An acidic rim around a nonpolar patch poses a double problem: a binder must cover the hydrophobic side chains while offering partners to the carboxylates and backbone groups beside them. The uncharacterized Synechocystis protein slr1840 presented such a site to a helical minibinder of 109 residues.

Target sequence: MRQILIAPDSFKGTLSAGEVCQIALDVLAPEFDCVAHPLADGGEGTLEAIANNLDGQWQTVRVQGPLPDQTVDACYLWLPQEETAVIEMARASGLPLVPVGEHNPEIATSYGTGELITHAARRGAKQIQLAIGGSATNDAGLGLLMALGWQFLDSQGQSVGWGGQALGKVAEIIPPVLNAFPQVTVLCDVTNPFYGANGAAQVYAPQKGADPAMVQRLDQGLRHFARVVREFDGFEINFPRAGAAGGMGGGVAWALETKIESGFTAIAKLTQLEQAMAGCDLVITGEGCFDHQSPQGKVVGGVLELAKKINKPAIIVAGQCQLSQTVLPNVLKIFSLVGPDMPLEKALQHPQTALKKRLVQVKQYLIQSQN

Starting binder sequence: SDELKELAHQIRYLAKLIFYIARYLRRRGDKDAADKLRELAYRIYDLAEKFKETGNPEYLKQIAELVEEVAELIDEVLEKAEKTGDPRLARFAEQLAEYIEELAERLEK

Nothing here was measured: the structures and effects on binding are a prediction model's presumably reasonable guesses.

Initially, the binder's first helix laid Y13, K16, L17, F19 and Y20 across a surface that included target W150, P175, V177 and F232. From the fourth helix, F92, Q95 and Y99 gathered around target V177. Basic binder side chains paired with target E172, E231, D233 and E257.

## Round 1: F92W

The mutation F92W was predicted to weaken binding greatly. Binder F92 had rested against target I174 and V177, whereas the tryptophan variant could not be placed reliably. The larger indole may have fitted this nonpolar edge poorly.

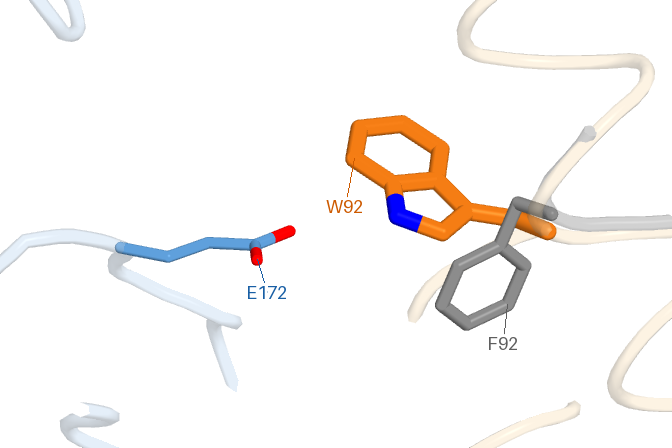
F92W near target E172, with the old binder overlaid on the new pose; the old side chain is gray, the new one orange and target residues blue. Dashes in these pictures mark polar contacts in a single prediction; the text follows the consensus of the predictions, so the two can differ.

## Round 2: K52F

With K52F, predicted affinity fell relative to the starting design. On the binder's second helix, K52 had lacked a steady partner, while the phenylalanine reached target K259. Binder K5 and H9 gained contacts with target Q183, and binder K16 exchanged its packing against target F232 for W254. The added contacts apparently did not compensate for this rearrangement.

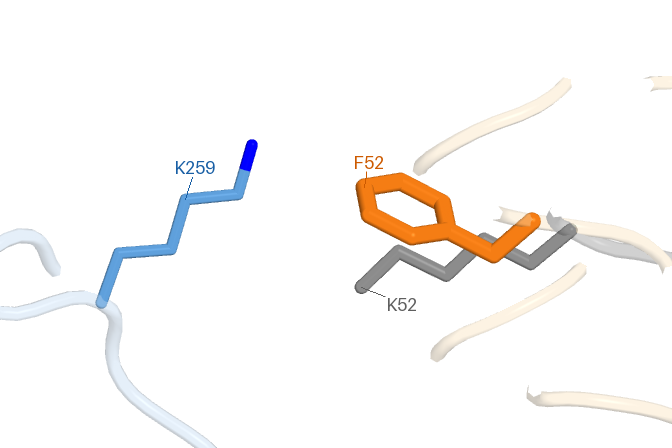
K52F shown with target K259.

## Round 3: K52E

K52E was predicted to strengthen binding and gave the best design so far. Neither lysine nor glutamate held a steady contact with the target, so direct contacts did not explain the gain. Longer-range electrostatics or an effect within the binder may have contributed.

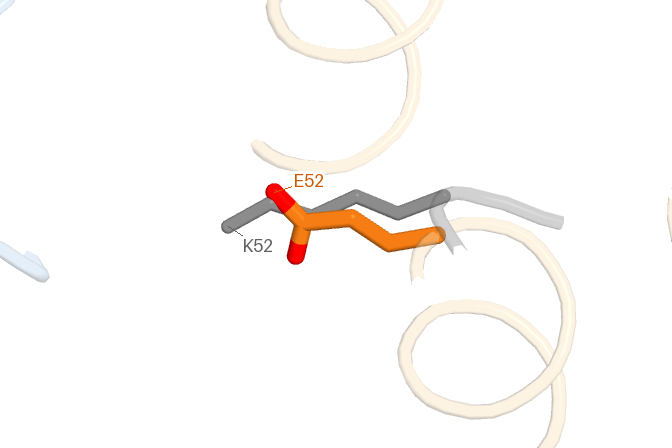
K52E, with no target residue close enough to be drawn.

## Round 4: H9N/F92Y

Adding H9N/F92Y to the K52E design made it far less likely to bind, by the model. Binder H9 had lain against target E257, and binder F92 against target V177; afterwards the binding geometry was uncertain. A hydroxyl beside a nonpolar surface can be costly to desolvate, but neither mutation was tested alone.

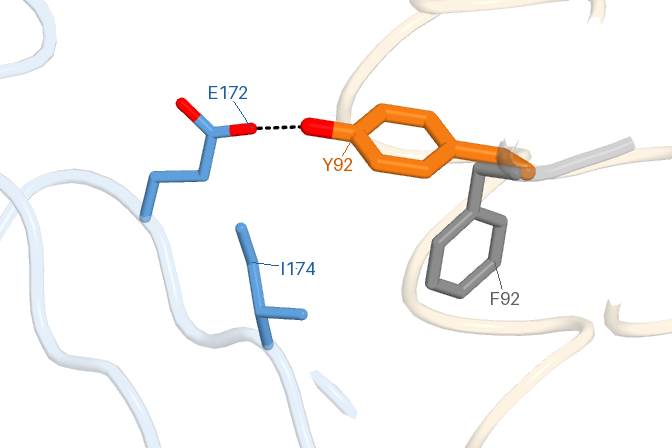
F92Y near target E172 and I174, with the old binder overlaid on the new pose.

## Round 5: R88Q

R88Q was predicted to be strongly deleterious. Binder R88, on the fourth helix, had formed a salt bridge with target E172, and the model found no dependable arrangement for the variant. Glutamine is shorter and uncharged, which suggested that the ion pair helped secure this edge of the interface.

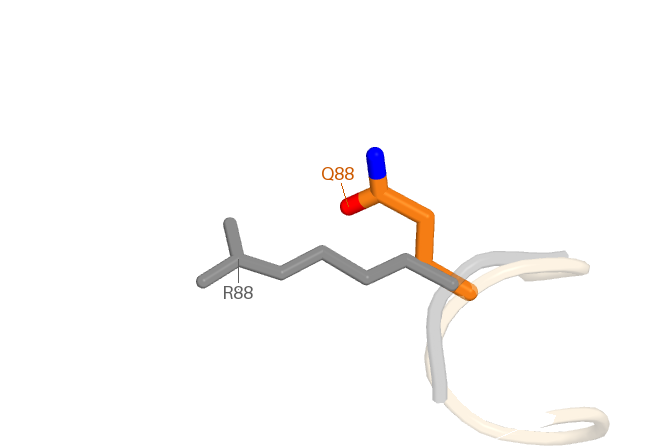
R88Q, with the old binder overlaid on the new pose and no target residue near enough to show.

## Round 6: K5E/H9R

Predicted affinity rose with K5E/H9R, and both first-helix mutations joined K52E in the best design so far. Binder K5 had lacked a lasting contact, whereas E5 formed a salt bridge with target K259. Where binder H9 had met target E257, R9 lay against target Q183 and hydrogen-bonded to it and to the F181 backbone. Binder Y99 and E102 also picked up target N179. Charge matching and arginine's long reach were both plausible contributors.

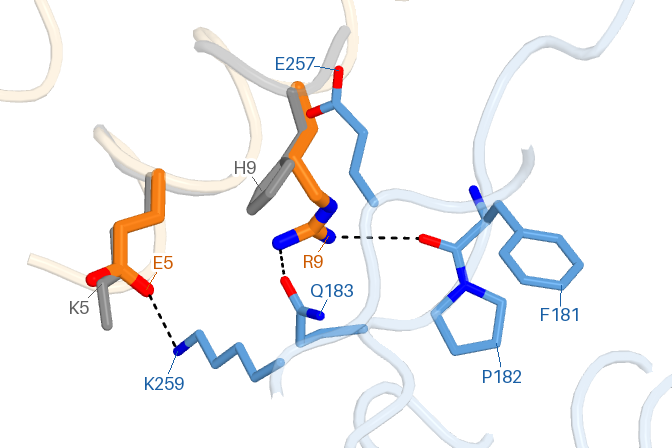
K5E/H9R among target F181, P182, Q183, E257 and K259.

## Round 7: E5K/Y20W

E5K/Y20W sharply lowered predicted affinity. Binder E5 had paired with target K259, and binder Y20 had nestled among target I174, P175 and F232; the variant had no trustworthy placement. Repulsion between lysines, crowding by tryptophan, or both could have been responsible.

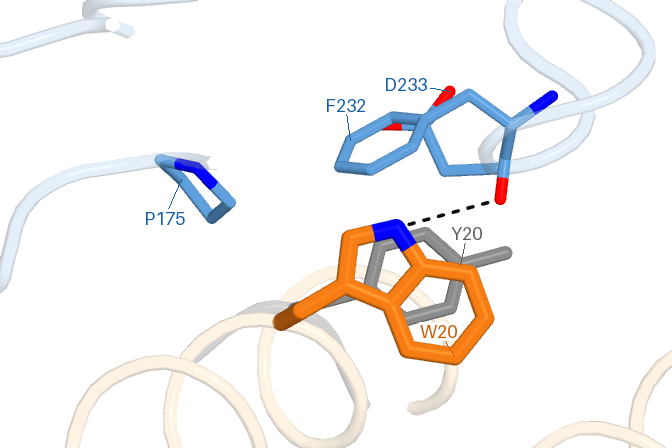
Y20W near target P175, F232 and D233, with the old binder overlaid on the new pose.

## Round 8: Y13F

By the model, Y13F left the design much less likely to bind. Binder Y13 had touched target W150 and L178 while hydrogen-bonding to the P176 backbone. Phenylalanine kept the ring and removed only the hydroxyl, yet the complex became poorly defined, pointing to that hydrogen bond as an anchor.

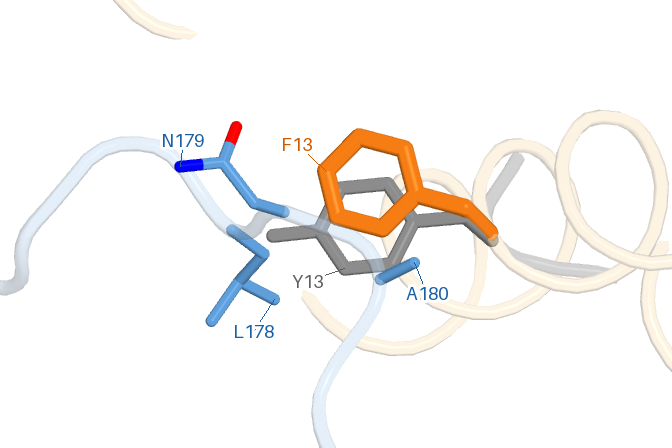
Y13F near target L178, N179 and A180, with the old binder overlaid on the new pose.

## Round 9: E5K/R88N

The pair E5K/R88N was predicted to weaken binding severely. It removed the binder's salt-bridge partners for target K259 and E172, and no reliable complex emerged. The result agreed with round 5 on the value of R88, although the charge reversal at binder position 5 may have added to the loss.

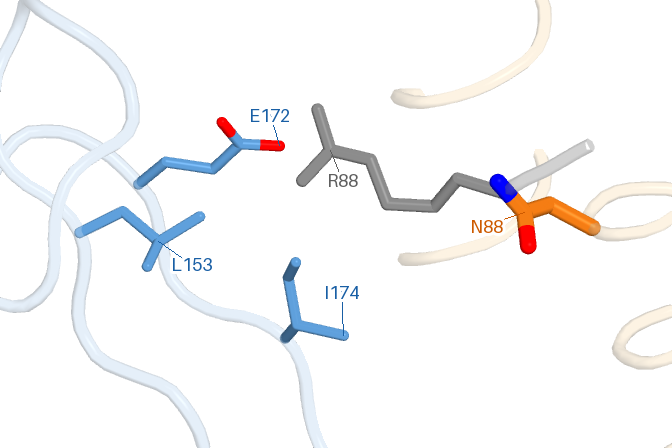
R88N shown with target L153, E172 and I174.

## Round 10: E5K/Y20I

A large fall in predicted affinity followed E5K/Y20I. The binder gave up both the glutamate facing target K259 and the ring covering target I174, P175 and F232, and its position became uncertain. Branched isoleucine may have been a poor substitute for a flat ring, but both replacements of Y20 came with E5K, leaving their own cost unknown.

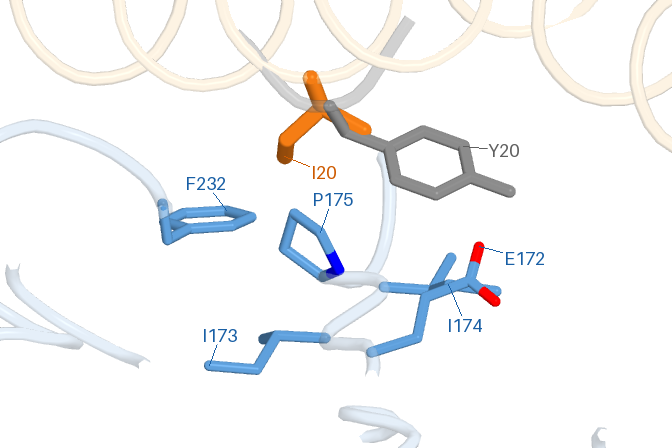
Y20I among target E172, I173, I174, P175 and F232.

## Round 11: Y45R/Y99F

Y45R/Y99F was predicted to be beneficial, and both mutations were carried forward. On the binder's second helix, Y45 had only grazed target E257; R45 instead engaged target D233 through a salt bridge and a backbone hydrogen bond. Binder F99 kept the contacts with target V177 and L178, while positions 99 and 102 let go of target N179. Binder R12 and K16 gained interactions with target E257. A cation seemed suited to the acidic rim and a plain ring to the aliphatic loop, though their contributions could not be separated.

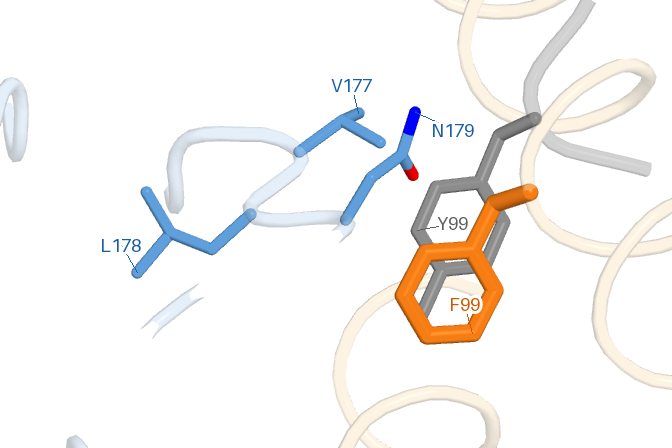
Y99F beside target V177, L178 and N179.

## Round 12: E5H/K16F

Against the new best design so far, E5H/K16F was predicted to be highly deleterious. Binder K16 had lain along target W150, F232 and A255, bridged D233 and E257, and hydrogen-bonded to the W254 backbone. Phenylalanine contacted target P175, F232 and W254 but supplied none of those polar bonds. Binder H5 lost the link to target K259, and nearby hydrogen bonds shifted. Losing lysine's charged tip probably mattered, although it was not tested alone.

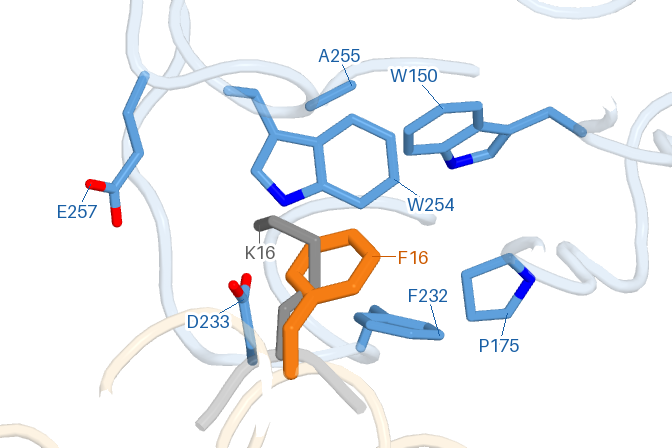
K16F among target W150, P175, F232, D233, W254, A255 and E257.

## Round 13: R45Y/F99N

Predicted affinity dropped steeply with R45Y/F99N. Binder R45 had held target D233, and binder F99 had covered target V177 and L178; without them the model could not settle on a docking geometry. Either the lost charge or a small polar amide facing aliphatic side chains could have accounted for this.

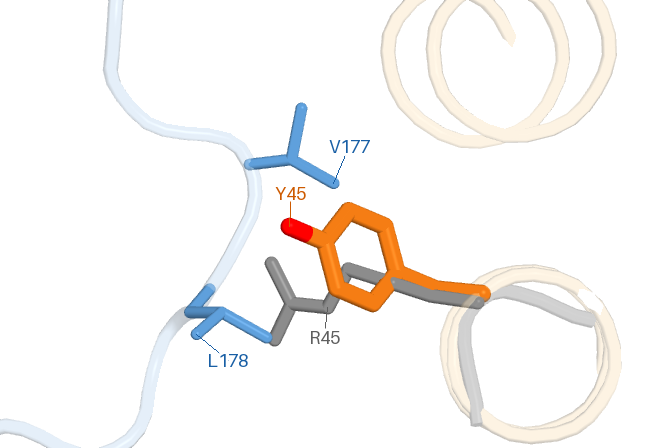
R45Y, with the old binder overlaid on the new pose and target V177 and L178 drawn.

## Round 14: E5N/R27Y

E5N/R27Y was predicted to be roughly neutral and was not kept. Binder N5 merely brushed target K259 in place of the salt bridge, and binder Y27 lost the arginine's marginal contact with target E172. Binder R9 and E102 gained hydrogen bonds to the target's L256 backbone and N179, respectively. The bridge at position 5 therefore seemed dispensable, or at least open to compensation.

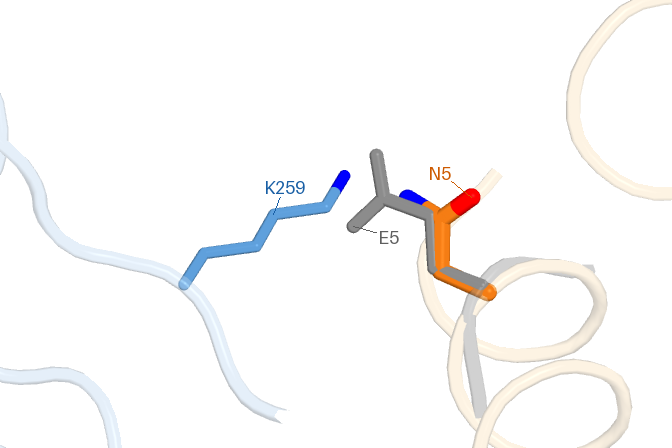
E5N shown with target K259.

## What the predictions favored

The best design overall came from round 11. It carried K5E/H9R/Y45R/K52E/Y99F, had a confidently modelled interface, and was predicted to be far more likely to bind than the start.

Final binder sequence: SDELEELARQIRYLAKLIFYIARYLRRRGDKDAADKLRELAYRIRDLAEKFEETGNPEYLKQIAELVEEVAELIDEVLEKAEKTGDPRLARFAEQLAEFIEELAERLEK

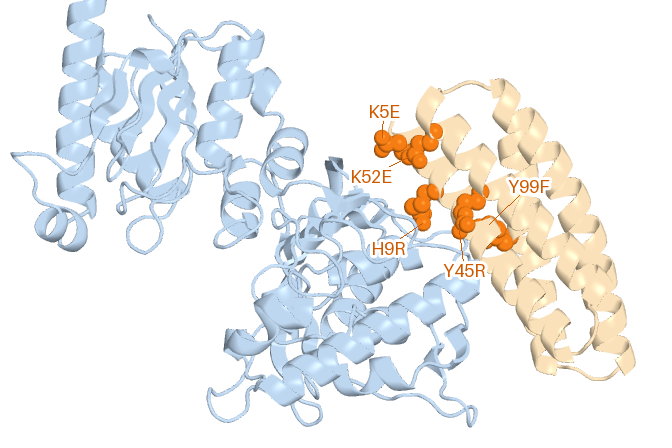
The final complex, with the target pale blue, the binder pale orange and side chains that differ from the start as orange spheres.

The predictions favored nonpolar cover for the target's I174 to L178 stretch and F232, supplied by binder L17, F19, Y20, F92 and F99. Single mutations gave the clearest preferences: tyrosine at binder position 13 for the target P176 backbone, arginine at 88 for target E172, phenylalanine over tryptophan at 92 and, for unclear reasons, glutamate at 52.

Contacts and paired mutations further supported long cationic side chains, with binder R12, K16 and R45 facing target D233 and E257, and binder R9 reaching target F181 and Q183. Binder position 5 appeared to accept glutamate or asparagine. Lysine there, replacements of Y20, phenylalanine at 16 and asparagine at 99 were suspect, though seen only in pairs. Above all, the predictions argued against enlarging the ring at binder position 92, neutralizing R88 or stripping Y13 of its hydroxyl.